Client: The site on this MmcQ/YjbR family DNA-binding protein mixes aromatic rings with serines and charges of both signs. How can an antibody Fv cover the rings while satisfying the polar groups beside them?

Target: MTGRQNKSRTRTRKTEPVGIETVREIALALPGVEEGLSSGCPTFRVRGKIVAKLHRDGDSLLIKIDYLKRDILTNADPETFYVTDFYSCYPMVFVRLARVSRDVLRDLLVAAWRIEAPKRLVETYEGLKTDV

Starting Fv: VH: EVQLVESGGGLVQPGGSLRLSCATSGYTSPKLWKHWMRQAPGKGLEWVAGINPFRDITSYADSVKGRFTISVDKSKNTLYLQMNSLRAEDTAVYYCARLEIDPNFDIFEPRYVWGQGTLVTVSS VL: DIQMTQSPSSLSASVGDRVTITCRASQDTDDPFNWYQQKPGKAPKLLIYYTDNLESGVPSRFSGSGSGTDYTLTISSLQPEDFATYYCQQFHNYRLTFGAGTKVEIK

Co-folded model of the target and the binder:
């Protein structure tokens, strides 16, 4: 309790836990991303395609990712990044929200969004010339 | 709309062979798991074999390993089960099943579409 | 490999009864766990996918729950059309594993 107040006078800790509200903040800032529900779980889509979904445990985010990056992350930090056998055959990874940093989560959500988003929306986000 | 239609069942002697086919109408994808299940008369459901062509993975129940081969003809969207060295205990209705195609290619949900089955009888 | 222990193997119930069927998996995998209904002479019908999600067209009296190794199918108020055999199923290690089934009969 008292130690917590001392930490709040400075900067937040590097490992401050993130949650679903952090996911919302990041994902809904991406062009064309909308939140909905899939089987009662918060789900983030761009043009109807899923970018990420809160897992039914309430603690992990299921997110699109390329297989090489998934292998790197799950080997380097299995406490944060994992995959089950069903999803191992698809380009998806589970991310434990309580363990992932905000910056890593942002990078993952942008990458997942880039996989599914229309080229026009990607160009707008990256500051490239916007066609009308 | 997706339909799965099994064919190739029939009566065969022990030691014989049969090839089952499962034709898919409509859209399909090599990323979707495809399976054969069976149900012996009066018995429960038993998984036989599965294939994911995208990851080049096949898997077999111990009871059929070495005798049965699952395969896919990608050009025809057809799933096969080659059954060799058939035994009386292989007598069953055989079902094919596949992961349902989400309209948005969303595979977060493990929903399977089943065919109506084809009967295989192995008897002297 | 997963082994599925489904119980009971059969039960007798009256219309309007609450029915509970359980499955215990031999391992905690967090892989998908489904429930099927089968009537004589018919292919199995998906009721519940990934623990607790109702398949389209399935009445809301059906519900699923569970975590880890213990999973439950509940019928809150049994109807005449619900007399059937129910199977649990899990995907793991590139296999599908079915429970032995629960036959629900009219009392």
């Amino acid at each position: 309790m008292t130690g917590r107040q001392n930490k709040s006078r400075t900067r937040t800790r590097k490992t401050e836990p993130v949650g679903i509200e952090t996911v919302r903040e990041i994902a809904l800032a991406l062009p064309g991303v909308e939140e909905g529900l899939s089987s009662g779980c918060p789900t983030f889509r761009v043009r109807g395609k899923i970018v990420a979904k809160l897992h039914r445990d309430g603690d992990s985010l299921l997110i699109k990712i390329d297989y090489l990056k998934r292998d790197i992350l799950t080997n380097a930090d299995p406490e944060t990044f994992y995959v089950t056998d069903f999803y191992s055959c698809y380009p998806m990874v589970f991310v434990r929200l309580a363990r992932v940093s905000r910056d890593v989560l942002r990078d993952l959500l942008v990458a997942a969004w880039r996989i599914e988003a229309p080229k026009r929306l990607v160009e707008t986000y990256e500051g490239l010339k916007t066609d009308v | 709309e997706v339909q799965l239609v099994e064919s190739g069942g029939g009566l065969v002697q022990p030691g014989g062979s049969l090839r089952l086919s499962c034709a898919t109408s409509g859209y399909t994808s090599p990323k979707l798991w495809k399976h054969w299940m069976r149900q012996a008369p009066g018995k429960g459901l038993e998984w036989v074999a599965g294939i994911n062509p995208f990851r080049d993975i096949t898997s077999y129940a111990d009871s059929v390993k070495g005798r049965f081969t699952i395969s896919v003809d990608k050009s025809k969207n057809t799933l096969y089960l080659q059954m060799n060295s058939l035994r009386a205990e292989d007598t069953a209705v055989y079902y094919c099943a596949r992961l349902e195609i989400d309209p948005n290619f969303d595979i977060f949900e493990p929903r399977y579409v089943w065919g109506q089955g084809t009967l295989v009888t192995v008897s002297s | 490999d997963i082994q599925m222990t489904q119980s009971p193997s059969s039960l007798s119930a009256s219309v309007g009864d609450r029915v509970t069927i359980t499955c215990r998996a031999s391992q905690d995998t967090d892989d998908p766990f489904n429930w099927y209904q089968q009537k004589p002479g018919k292919a199995p019908k998906l009721l519940i996918y990934y623990t607790d999600n109702l398949e389209s067209g399935v009445p809301s009296r059906f519900s699923g729950s569970g975590s880890g190794t213990d999973y439950t199918l509940t019928i809150s108020s049994l109807q005449p059309e619900d007399f059937a055999t129910y199977y649990c199923q899990q995907f793991h290690n590139y296999r599908l594993t079915f429970g032995a089934g629960t036959k629900v009969e009219i009392k």

Consultant: That depends on each side chain's reach, shape and charge. Every structure and binding outcome here is predicted, not measured. Numbering runs sequentially along each chain; residues marked VH or VL are the binder's, and the rest are the target's.

Client: With F to Y at VH position 54 and Y to E at VL position 49, how does binding compare with the start?

Consultant: It is predicted to be far worse. VH F54 in CDR-H2 lies against Y67, while framework residue VL Y49 only grazes S39. The candidate adds a hydroxyl to one and makes the other an acid, but yields no reliable pose, so I can't blame either.

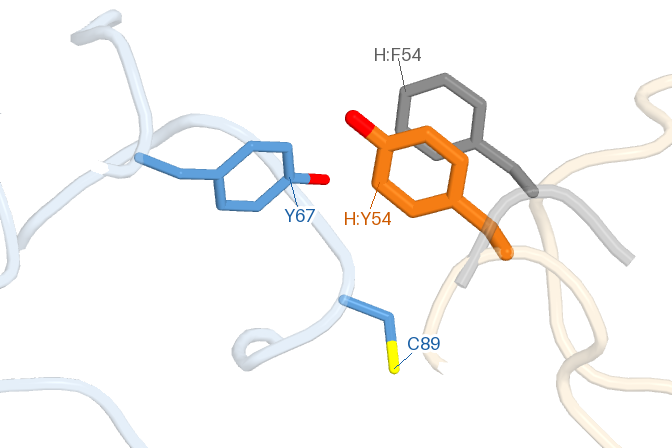
F to Y at VH position 54 near Y67 and C89, with the old side chain gray, the new one orange and target residues blue. Each close-up shows one of several predicted models, with close polar atoms joined by dashes; the text follows the consensus of the predictions, so the two can differ.

Client: Does E to Y at VH position 109 make a weaker binder?

Consultant: Yes, weaker in the prediction. VH E109 in CDR-H3 hydrogen-bonds to S38 and forms a salt bridge with K53. Tyrosine merely rests against S39, which probably can't repay the lost charge pairing.

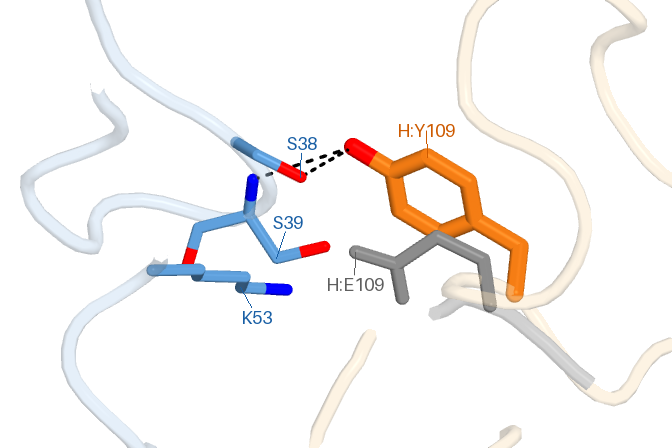
E to Y at VH position 109, with S38, S39 and K53.

Client: Is binding preserved with D to Q at VL position 52 and F to I at VL position 91?

Consultant: No, predicted binding falls sharply. VL D52 in CDR-L2 has no stable partner here, whereas VL F91 in CDR-L3 presses against D85 and F86. Losing that flat ring is a plausible cause, but the replacements come together and give no trustworthy pose.

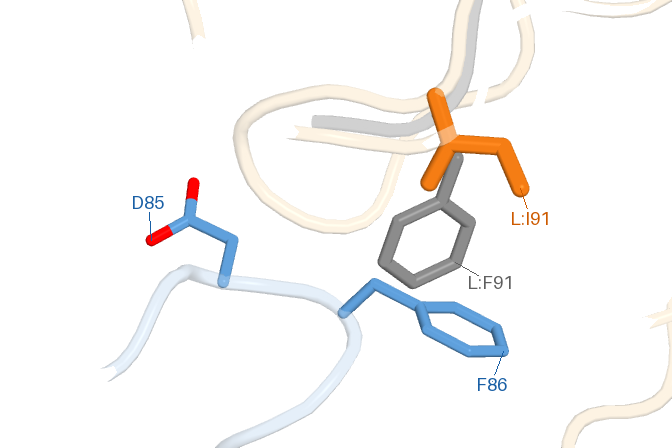
F to I at VL position 91, with D85 and F86.

Client: How would you describe the impact of P to G at VH position 110?

Consultant: Most likely positive, by the prediction. VH P110 in CDR-H3 sits against F86, which glycine hardly reaches. Reduced contact doesn't explain a gain, though removing proline's backbone constraint may let the loop settle better. This candidate becomes the working design.

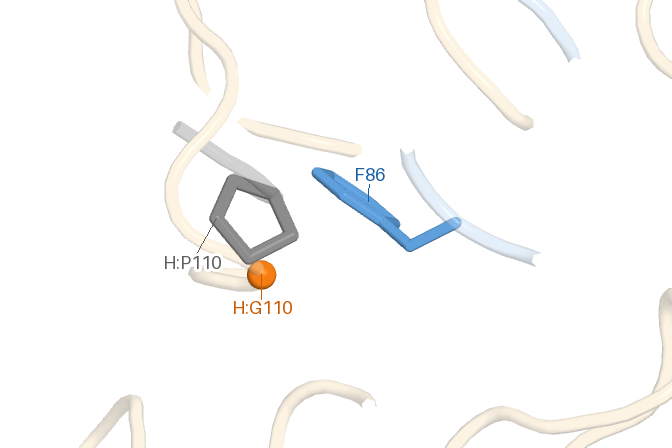
P to G at VH position 110, with F86.

Client: How does D to T at VH position 102, with Y to G at VL position 50, compare with that working design?

Consultant: It is expected to bind much worse. VH D102 in CDR-H3 brushes S38 and R45, while threonine holds no lasting contact. In CDR-L2, VL Y50's packing against R56 gives way to a backbone hydrogen bond. Some packing appears elsewhere, but VH R55 leaves Y67. Losing either the ring or the acid could be responsible.

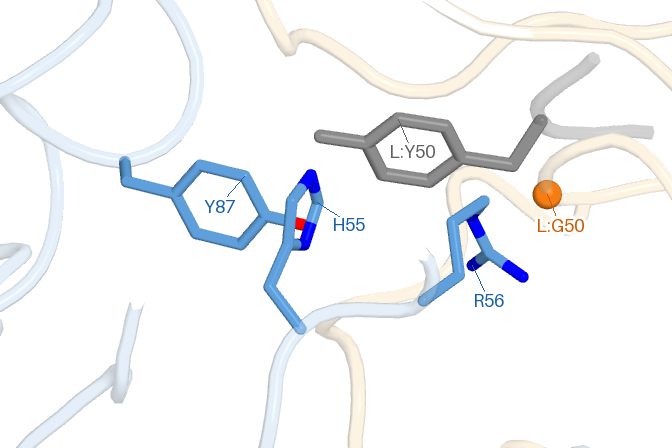
Y to G at VL position 50, with H55, R56 and Y87.

Client: Do D to E at VL position 31 and H to S at VL position 92 weaken binding?

Consultant: No, they are predicted to strengthen it. In CDR-L1, VL E31 keeps the aspartate's hydrogen bonds to the backbone of D85 and F86 and adds packing on T84 and D85, although it remains near D85's like charge. In CDR-L3, VL S92 gives up histidine's hydrogen bond to D85. Elsewhere, VH N52 meets C89, VL T51 meets R56 and VL Y94 meets D85. The broader packing may explain the gain, but neither replacement earns sole credit. Both join the working design.

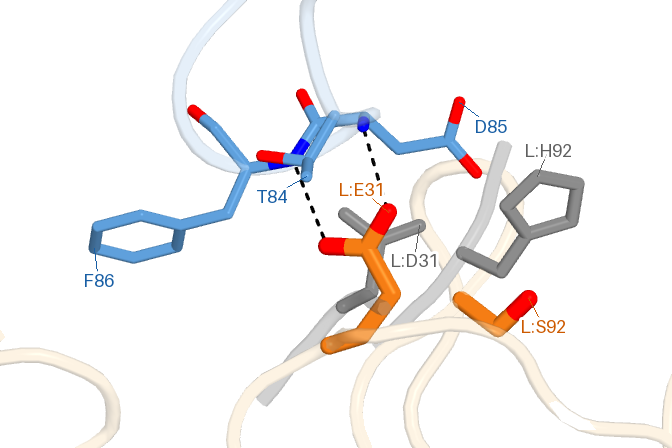
D to E at VL position 31 and H to S at VL position 92, with T84, D85 and F86.

Client: Does binding hold up with F to L at VH position 108 and E back to D at VL position 31?

Consultant: No, modelled binding is greatly reduced. VH F108 in CDR-H3 now only skims S39 and F86; leucine packs against Y90 and makes a backbone hydrogen bond to Y87. VL D31 keeps the backbone bonds, adds a bond to T84 and shifts its packing from D85 to F86. That looks reasonable locally, but VH E109 loses F86, VL D30 loses T84 and VL T51 loses R56. The cost may lie in those neighbors.

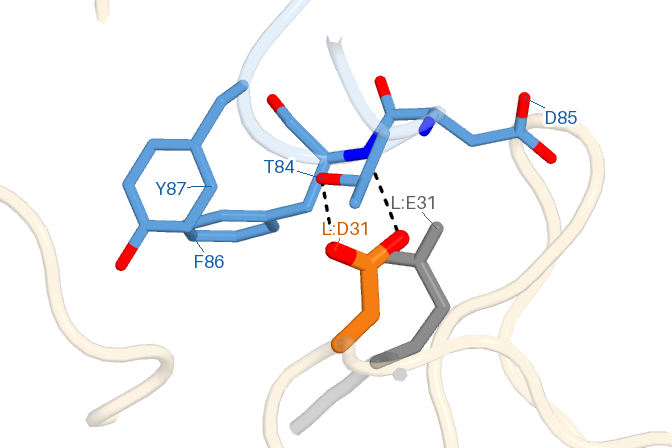
E to D at VL position 31, with T84, D85, F86 and Y87.

Client: What is the impact of E to D at VH position 109?

Consultant: Most likely negative, going by the prediction. VH E109 now hydrogen-bonds to S39 and Y87, pairs with K53, and lies against F86 and Y87. Aspartate retains S39 and K53 but loses both aromatic partners. VH F108 gains contacts, while VH I107 and VH N52 shed theirs. Taken with the tyrosine result, this suggests the position needs both charge and reach.

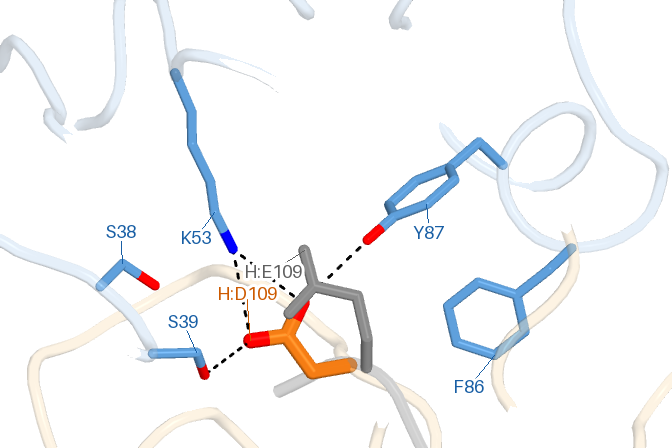
E to D at VH position 109, with S38, S39, K53, F86 and Y87.

Client: After Y to I at VL position 94, how does the candidate compare?

Consultant: It is computed to bind far worse. VL Y94 in CDR-L3 spans D85 and C89 and hydrogen-bonds to S88. Isoleucine keeps only D85, and VH I57 picks up C89. A shorter side chain without a hydroxyl apparently can't serve this partly polar patch.

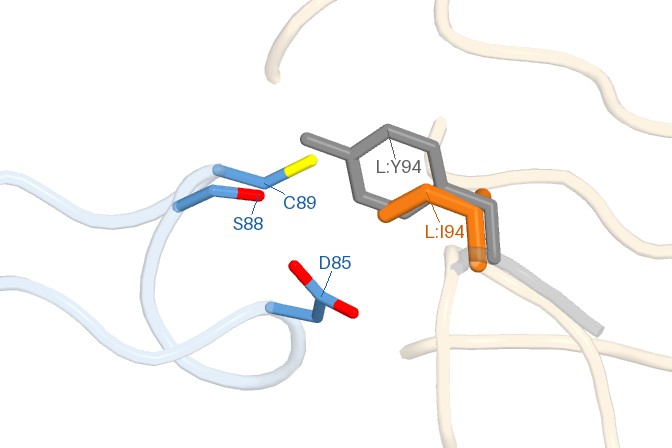
Y to I at VL position 94, with D85, S88 and C89.

Client: Would E to Y at VL position 31 give a weaker binder?

Consultant: Yes, much weaker in the model. Tyrosine lies against F86 but forfeits glutamate's packing on T84 and D85 and its bonds to the target backbone. VL D30 also loses its bond to H55, and VH I107 leaves F86. I infer that an acid accepting those backbone hydrogen bonds is worth the nearby like charge.

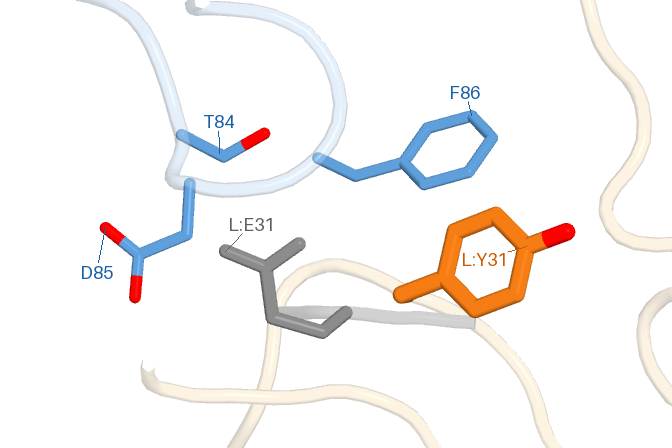
E to Y at VL position 31, with T84, D85 and F86.

Client: Is binding maintained with K to Y at VH position 31?

Consultant: No, it is predicted to drop steeply. VH K31 in CDR-H1 bonds to Y90 through its backbone. Tyrosine keeps that bond and adds packing on Y90, while VL E31 slips off T84. These contacts don't account for so large a loss.

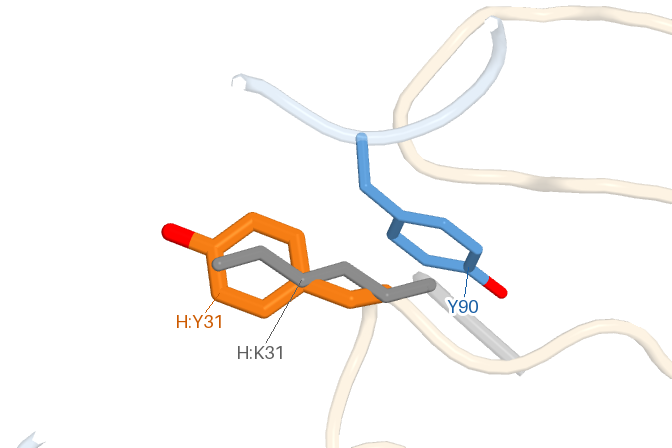
K to Y at VH position 31, with Y90.

Client: How would you describe N to P at VH position 52 together with R to N at VH position 55?

Consultant: Most likely strongly negative for predicted binding. Both sit in CDR-H2. Proline keeps VH N52's contact with C89. VH R55, however, lies along Y67 and C89 and bonds to the backbone of S88, whereas asparagine scarcely touches C89. New packing by VH P53 on C89 and Y90 doesn't rescue it. Lost reach is a plausible cause, though proline may also strain the loop.

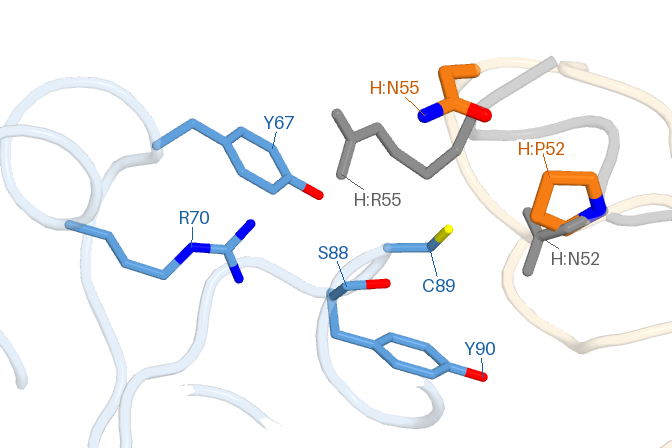
N to P at VH position 52 and R to N at VH position 55, with Y67, R70, S88, C89 and Y90.

Client: How does R to K at VH position 55 alone compare with the working design?

Consultant: It is expected to bind worse. Lysine keeps C89 but loses Y67 and the S88 bond; VH D106 also leaves I50, and VL T51 leaves R56. Since the charge is unchanged, arginine's flat, hydrogen-bonding guanidinium probably matters, even with the like-charged R70 close by.

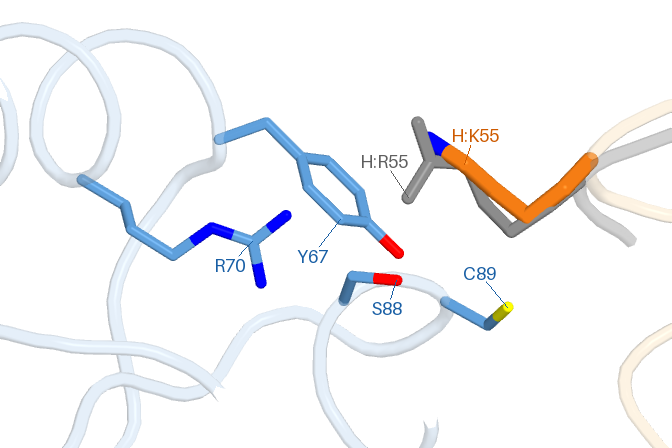
R to K at VH position 55, with Y67, R70, S88 and C89.

Client: Do I to W at VH position 107 and G to L at VH position 110 make binding weaker?

Consultant: Yes, far weaker by prediction. In CDR-H3, VH I107 touches F86 and Y90, while tryptophan keeps only Y90. Leucine fills in against F86, as does VH W33, but the pose shifts: VH E109 loses F86 and its Y87 bond, and VH N52 loses C89. Crowding seems likely, though I can't assign it to either replacement.

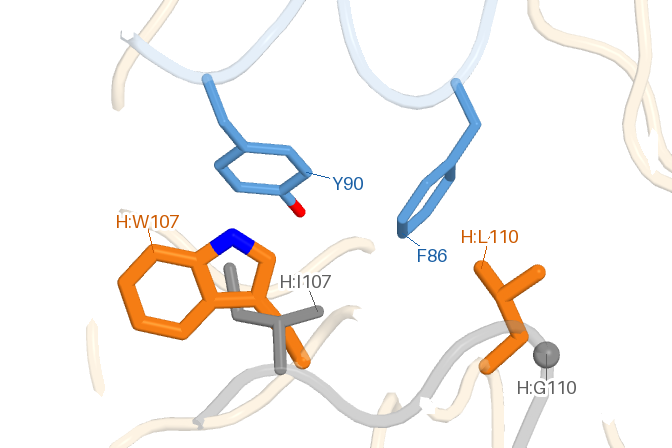
I to W at VH position 107 and G to L at VH position 110, with F86 and Y90.

Client: Which design comes out best overall?

Consultant: The one carrying P to G at VH position 110, D to E at VL position 31 and H to S at VL position 92. It is predicted to bind far better than the start, with a confidently modelled interface.

Final Fv: VH: EVQLVESGGGLVQPGGSLRLSCATSGYTSPKLWKHWMRQAPGKGLEWVAGINPFRDITSYADSVKGRFTISVDKSKNTLYLQMNSLRAEDTAVYYCARLEIDPNFDIFEGRYVWGQGTLVTVSS VL: DIQMTQSPSSLSASVGDRVTITCRASQDTDEPFNWYQQKPGKAPKLLIYYTDNLESGVPSRFSGSGSGTDYTLTISSLQPEDFATYYCQQFSNYRLTFGAGTKVEIK

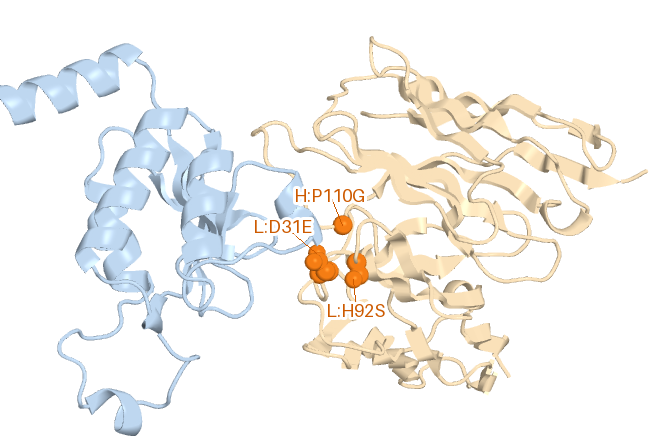
The final complex, with the target pale blue, the binder pale orange and side chains that differ from the start as orange spheres.

Client: So what does this target want from a binder?

Consultant: The predictions favor close coverage of T84 through Y90, anchored by well-placed polar groups. That means glutamate at VH 109 for K53 and Y87, arginine at VH 55 for Y67 and the S88 backbone, and tyrosine at VL 94 for S88 and C89. VL 31 suits an acid facing the backbone of D85 and F86, with glutamate favored alongside VL S92. VH 110 does best as glycine, and VH 31 prefers lysine to tyrosine.

Less directly supported are the nonpolar contacts of VH I107 and VL F91 with F86, the ring of VL Y50 against R56, and the final model's salt bridges from VH D106 to R45 and VL D52 to R56.

The predictions argue against trading the anchoring acids for rings, adding bulk around F86, and assuming that the same charge makes an adequate substitute.